# Shaping a Minibinder for a START-like Domain

The target is a START-like domain-containing protein from Bacteroidota: MAAKKQQYQLEFVLSYSSFSALWDMISTPEGLEAWFADKAERTENNAIRFEWGGQQQTANIKNIKTNEYARFHWEDTPEKYFFEFRLAKNELTGELTLIITDFAFPDDMDDEKQLWESCVSNLCRVLGM

The starting binder has 73 residues: SRLTRREARRIVRLARRLAAQGFSGREIIERLAAELRAQGFDAEVIRSIESLSGVDNPERAVVHVHRLARRLR

Here is the predicted structure of the unmutated complex.
């Protein structure tokens, strides 16, 4: 059976004040390796090789629009799927919001959202929040 | 695959319960491996879990377990 993943979004309102620092954390290998993975290395094929406890997984860089979003595709998945970090600032309140878009099978959805919550918890810890 | 989807979900959820109980990352991995051994999981799966013992922060440990369990499916 060819099950389809469903798109979902999570929004995290952050108490962090530096847009540019947060942008670097979500859009560069050096930033991502501080919170998202143990290691993150740019490859020659416009991709980032991530590592967790010796396990590697490579994501193609689909597009990075500076100060807006960074979109990636796990290379071992169908090309229509991606994960994306988008950073937004509320001009009235100054609040920064990290918006994560991803795809998951319905049966996995709750667990995948919890994975993102754990990842963002690590980001907040690294930023001193 | 070394794990069914159901087994992977149970492993991840056990790791999260241990983190919620206040165990360190190392303690989460140790207790998880012991439970999987008691339940008769394949030795290679258990060895893969045990390889994560260097991660002390509990939230990082849970992320590592989750990523590993998905790759073993």
């Amino acid at each position: 059976m060819a099950a389809k993943k469903q798109q979902y979004q999570l929004e995290f309102v952050l108490s962090y004040s530096s847009f540019s620092a947060l942008w670097d954390m979500i859009s560069t290998p050096e930033g991502l390796e501080a919170w998202f993975a143990d290691k993150a290395e740019r490859t020659e094929n416009n991709a980032i090789r991530f590592e967790w406890g010796g396990q590697q997984q490579t994501a193609n860089i689909k597009n990075i629009k500076t100060n807006e979003y960074a979109r990636f595709h796990w290379e071992d998945t169908p090309e229509k799927y991606f994960f994306e970090f988008r950073l937004a600032k509320n001009e009235l309140t100054g609040e920064l919001t990290l918006i994560i878009t991803d795809f998951a099978f319905p049966d996995d959805m709750d667990d995948e959202k919890q994975l993102w919550e754990s990842c963002v918890s690590n980001l907040c810890r690294v930023l001193g929040m | 695959s070394r794990l069914t989807r159901r087994e992977a979900r149970r492993i991840v959820r056990l790791a999260r319960r241990l983190a919620a109980q206040g165990f360190s990352g190392r303690e989460i991995i140790e207790r998880l491996a012991a439970e999987l051994r008691a339940q008769g999981f394949d030795a290679e799966v258990i060895r893969s879990i045990e390889s994560l013992s260097g991660v002390d922060n509990p939230e990082r440990a849970v992320v590592h377990v989750h990523r590993l369990a998905r790759r073993l499916r």

The target's site includes an acidic patch (Asp107, Asp108, Asp111, Glu112), a helix face running from Leu115 to Arg125, and strands carrying Asp38 and Trp52. The binder meets it mainly through helices 1 and 4.

Every structure and binding verdict here comes from computation, not measurement. Each step mutates the reference, the best design so far.

## Helix 4 and its neighbours

Q: Can I order glutamate 59 to serine without worrying about losing binding?

A: No, predicted binding drops. Glu59 hydrogen-bonds to the target's Ser118, whereas serine bonds to target Ser121. Losing a negative charge near the target's Arg125 may be the cost. The starting design remains the reference.

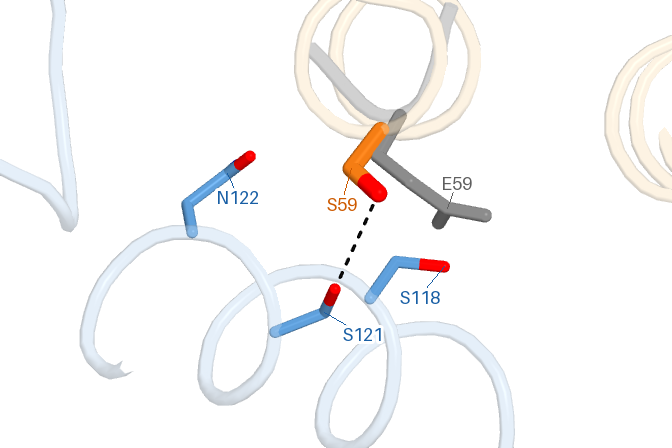
Glutamate 59 (gray) to serine (orange), with target Ser118, Ser121 and Asn122 in blue. Throughout, dashed lines are the polar contacts of just the one model drawn; some don't hold up in repeat predictions, and the text doesn't count them.

Q: Do glutamate 59 to aspartate, histidine 64 to tyrosine and arginine 67 to glutamine improve binding, or are they a liability?

A: They are a large predicted liability. Asp59 gains a salt bridge with target Arg125, and Gln67 still touches target Trp52. However, the target's Asp38 loses its hydrogen bond from position 64 and its salt bridge with binder Arg60. The set is discarded.

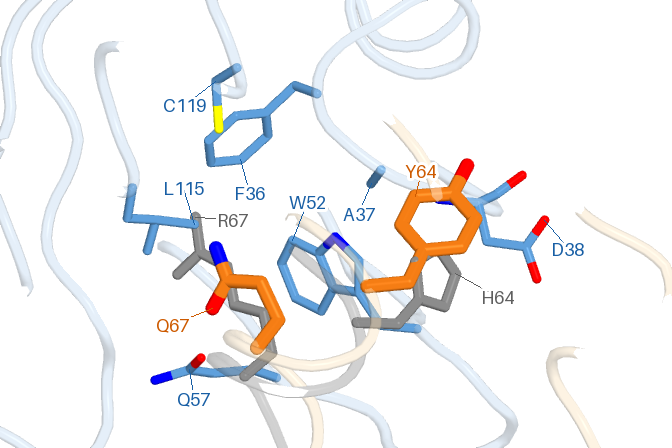
Histidine 64 to tyrosine and arginine 67 to glutamine, near target Asp38 and Trp52.

Q: What is the expected outcome of histidine 64 to tyrosine alone?

A: Binding is likely improved, and this becomes the reference. Like histidine, tyrosine hydrogen-bonds to target Asp38 and lies against target Trp52. Its larger ring also rests on the target's Asp38 and Gly53, suggesting a snugger fit over the strands.

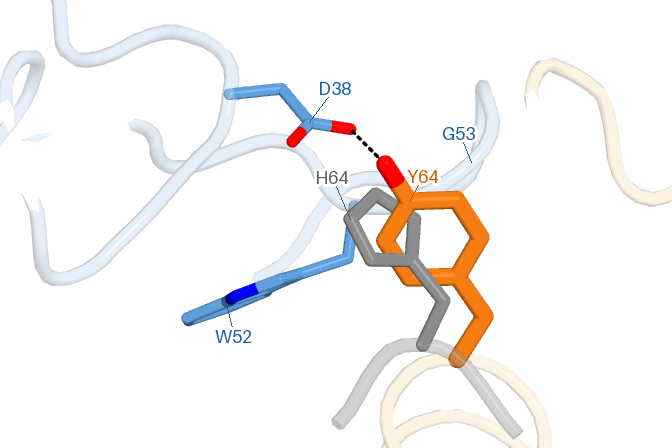
Histidine 64 to tyrosine, with target Asp38, Trp52 and Gly53.

Q: Would tyrosine 64 to phenylalanine, arginine 67 to glutamate and arginine 73 to leucine strengthen the grip?

A: No, the modelled grip weakens greatly. Phe64 cannot hydrogen-bond to target Asp38, Glu67 lets go of target Phe36 and Leu115, and Leu73 forfeits the salt bridge with target Asp108. Removing positive charge probably suits this acidic site poorly.

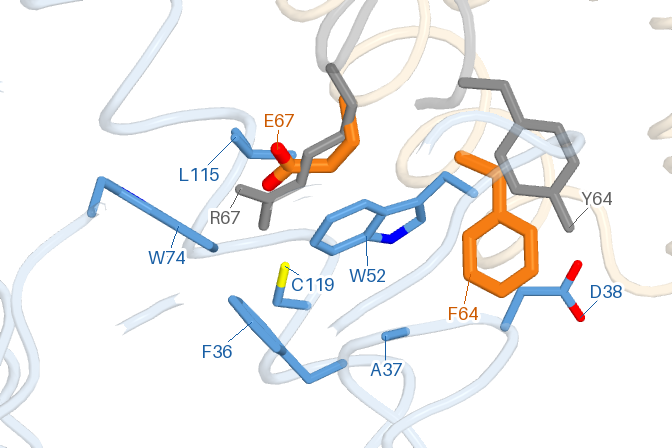
Tyrosine 64 to phenylalanine and arginine 67 to glutamate, near target Asp38, Trp52 and Leu115.

Q: Can I safely order serine 48 to glutamate, glutamate 59 to arginine and histidine 66 to asparagine?

A: No, predicted binding falls sharply. Arg59 sits near the target's Arg125, where repulsion is plausible. Asn66 keeps target Leu115 but loses histidine's contacts with target Asp111 and Glu112. Position 48 only grazes the target either way.

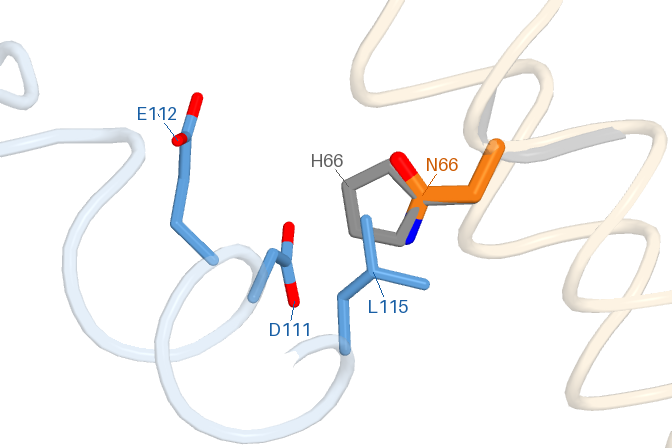
Histidine 66 to asparagine, with target Asp111, Glu112 and Leu115.

Q: Do glutamate 59 to leucine, histidine 66 to asparagine and arginine 71 to tyrosine help or hurt?

A: They are predicted to hurt badly. In the reference, His66 hydrogen-bonds to target Glu112, and Arg71 to the target's Gln55 and Gln56 backbone. The mutant cannot be placed reliably, so its contacts offer no explanation.

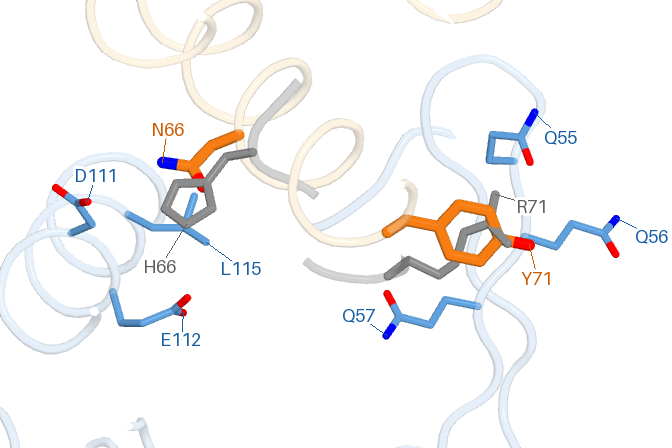
Histidine 66 to asparagine and arginine 71 to tyrosine, with target Gln55, Gln56 and Glu112.

Q: What should I expect from leucine 52 to tyrosine, glutamate 59 to aspartate and valine 63 to isoleucine?

A: Predicted binding improves, and all three enter the reference. Tyr52 adds a hydrogen bond to target Asp38. Where Glu59 only brushes target Ser118, the shorter Asp59 bonds to the target's Ser121 and pairs with its Arg125. Position 63 trades target Leu115 for Ser118 and Cys119. The binder also shifts, and no single mutation can take the credit.

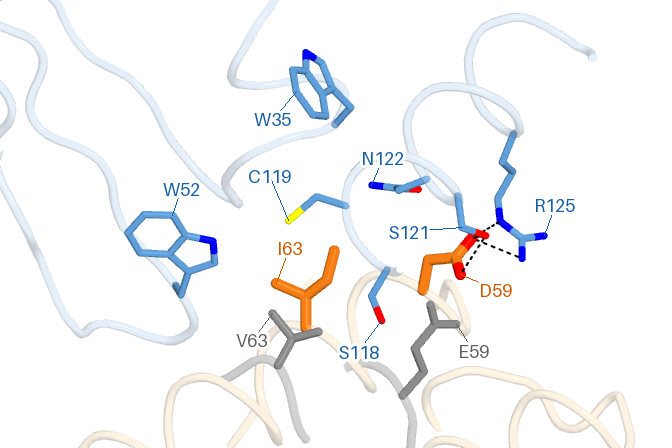
Valine 63 to isoleucine and glutamate 59 to aspartate, near target Cys119, Ser121 and Arg125.

## Around the target's Asp38 and acidic patch

Q: Would tyrosine 52 to asparagine, arginine 60 to isoleucine and arginine 71 to threonine tighten the hold?

A: No, the computed hold is far weaker. The binder shifts, and the new side chains scarcely reach the target. Target Asp38 loses the bonds from Tyr52 and Arg60, while target Gln55 loses Arg71's packing.

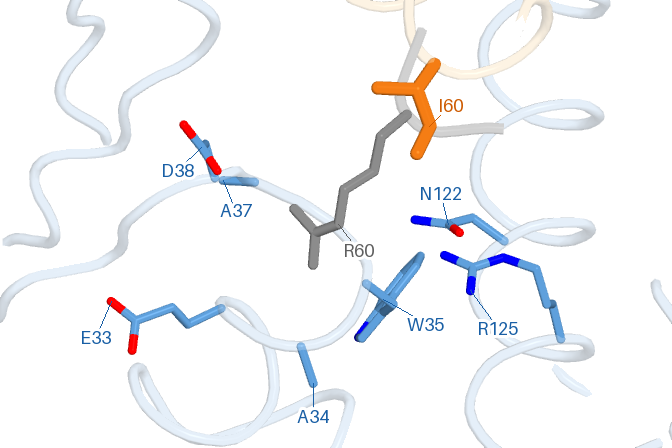
Arginine 60 to isoleucine, with target Glu33, Asp38 and Arg125.

Q: Can I order leucine 72 to phenylalanine without losing binding?

A: Yes, binding is expected to hold steady. Neither side chain keeps contact with the target, so the ring presumably has nothing to add. The reference keeps leucine.

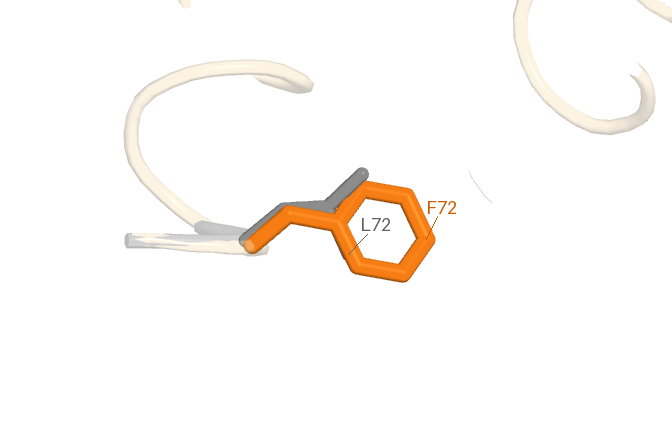
Leucine 72 to phenylalanine, with no target residue close enough to draw.

Q: Are arginine 9 to serine, tyrosine 52 to arginine and arginine 67 to leucine an improvement or a liability?

A: They are a predicted liability. Ser9 replaces a salt bridge to target Asp111 with a hydrogen bond, and Arg52 hardly meets target Asp38 despite its opposite charge. Leu67 keeps target Trp52 but loses the target's Leu115 and Gln57.

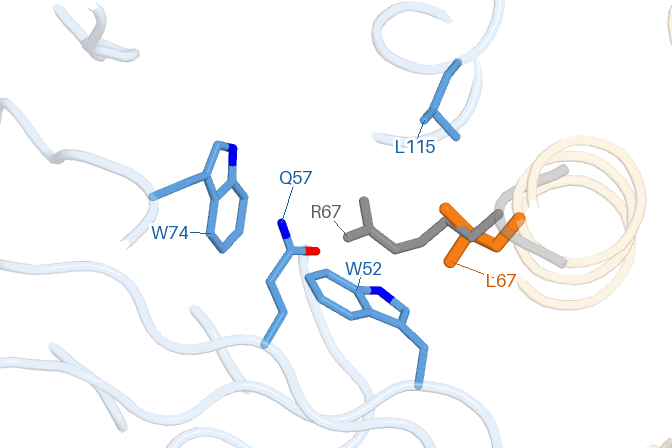
Arginine 67 to leucine, with target Trp52, Gln57 and Leu115.

Q: What is the expected outcome of tyrosine 52 to phenylalanine, arginine 70 to glutamate and arginine 73 to methionine?

A: Binding is likely much impaired. Glu70 turns a salt bridge with target Glu112 into a meeting of like charges, Met73 releases target Asp108, and Phe52 loses target Asp38. Charge mismatch is a plausible cause.

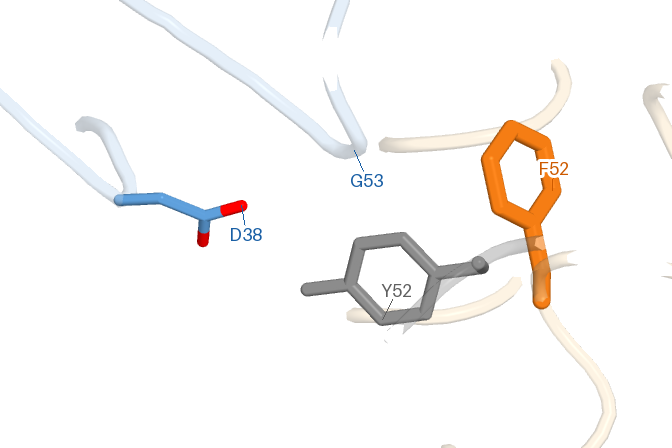
Tyrosine 52 to phenylalanine, with target Asp38 and Gly53.

## The start of helix 4 and the periphery

Q: Would serine 48 to leucine strengthen the grip?

A: No, predicted binding stays roughly where it is. This helix 3 position makes no lasting target contact with either residue, and the reference is unchanged.

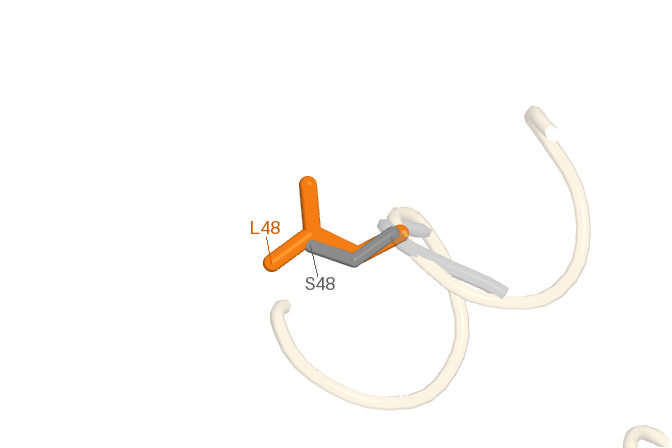
Serine 48 to leucine, with no target residue close enough to draw.

Q: Can I safely order arginine 60 to lysine?

A: Yes, modelled binding holds steady. Lysine loses arginine's hydrogen bonds to the target backbone at Glu33, Ala34 and Ala37 but keeps the salt bridge with target Asp38, suggesting that charge matters most here. The reference retains arginine.

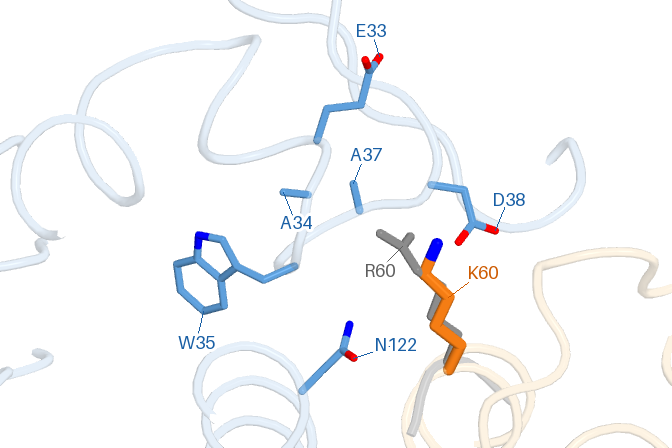
Arginine 60 to lysine, with target Glu33, Ala34, Ala37 and Asp38.

Q: Does asparagine 57 to glutamine improve binding, or is it a liability?

A: It is a large predicted liability. The longer side chain loses the hydrogen bond to target Asn122. Binder Pro58 also leaves target Arg125, and binder Tyr52 leaves target Asp38, so the extra carbon may unsettle the loop.

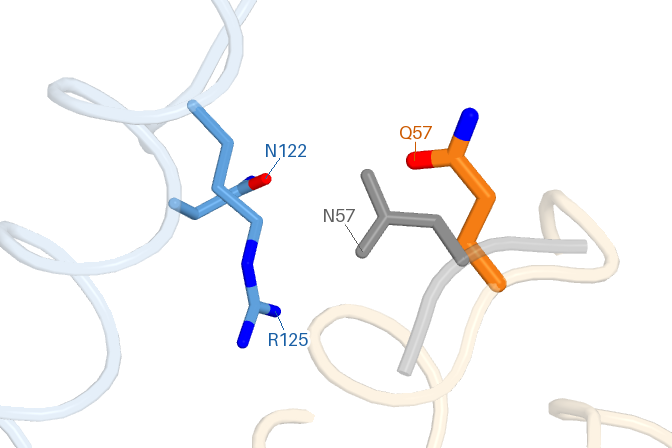
Asparagine 57 to glutamine, with target Asn122 and Arg125.

Q: What should I expect from serine 1 to methionine?

A: Predicted binding is comparable, and the reference stands. Neither residue holds on to the target. Binder Tyr52 loses its target contacts here without evident cost, hinting that they are dispensable.

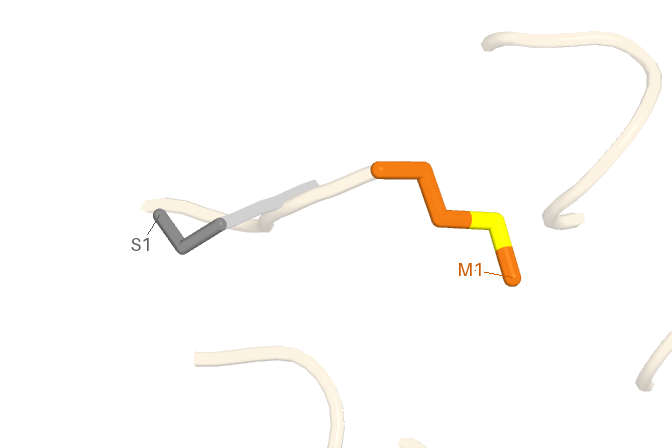
Serine 1 to methionine, with the old binder laid onto the new pose and no target residue nearby.

Q: Would arginine 5 to methionine, proline 58 to threonine and aspartate 59 to threonine tighten the hold?

A: No, the predicted hold loosens greatly. Met5 gives up the salt bridge with target Asp108, and Thr58 leaves target Arg125. Thr59 still touches the target's Asn122 but loses aspartate's bonds to its Ser121 and Arg125.

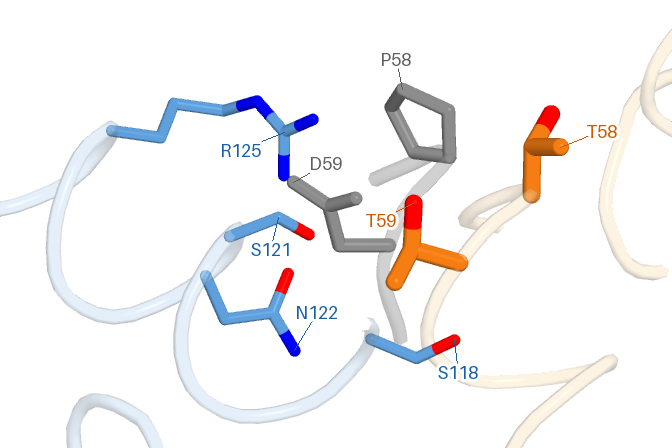
Aspartate 59 and proline 58 each to threonine, near target Ser121, Asn122 and Arg125.

Q: Can I order arginine 60 to isoleucine, arginine 70 to glutamine and arginine 73 to methionine without losing binding?

A: No, computed binding drops steeply. These positions lose their salt bridges to the target's Asp38, Glu112 and Asp108, respectively. Gln70 hydrogen-bonds to target Glu112, which apparently does not compensate.

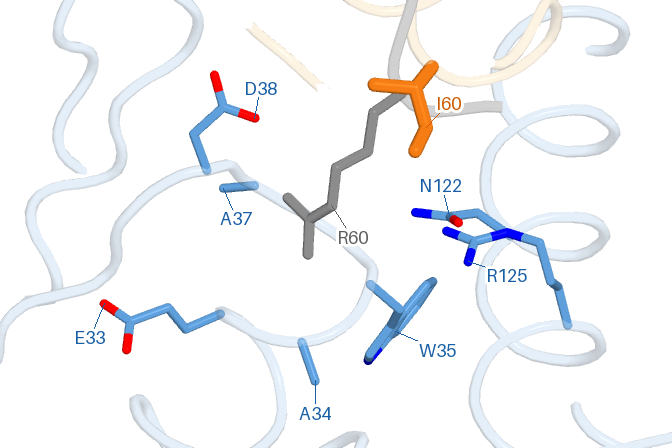
Arginine 60 to isoleucine, with target Asp38, Asn122 and Arg125.

## The whole interface

The best design carries leucine 52 to tyrosine, glutamate 59 to aspartate, valine 63 to isoleucine and histidine 64 to tyrosine. Its interface is confidently modelled, and its predicted binding is far better than the starting design's.

Its sequence is: SRLTRREARRIVRLARRLAAQGFSGREIIERLAAELRAQGFDAEVIRSIESYSGVDNPDRAVIYVHRLARRLR

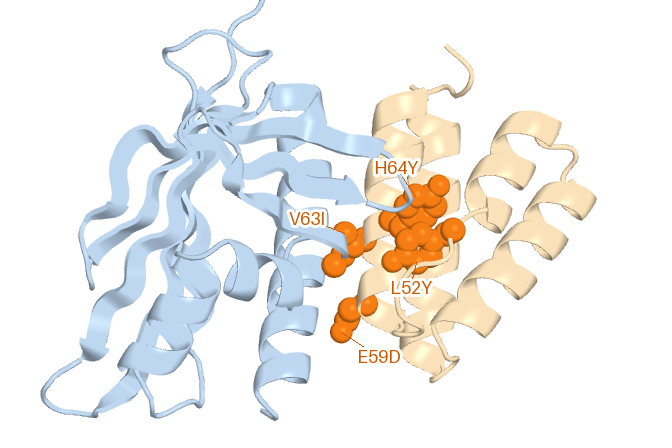
The final complex, with the target pale blue, the binder pale orange and side chains that differ from the start as orange spheres.

The predictions favor positive binder residues facing the target's acids: arginines at 5, 9, 70 and 73 along the acidic patch, and arginine or lysine at 60 for target Asp38. Near the target's Asn122 and Arg125, they favor binder Asn57, Pro58 and a short, negative Asp59. In the middle, they favor binder Tyr64 and Arg67 against target Trp52, with binder Ile63 and His66 along the target helix. Binder Tyr52 is of less certain value, while positions 1, 48 and 72 tolerate the mutations tried.

The predictions argue against lengthening Asn57, placing like charges across the interface, or stripping the binder's salt bridges. Among these preferences, single mutations test only positions 57, 59, 60 and 64; the rest are inferred from contacts and grouped mutations.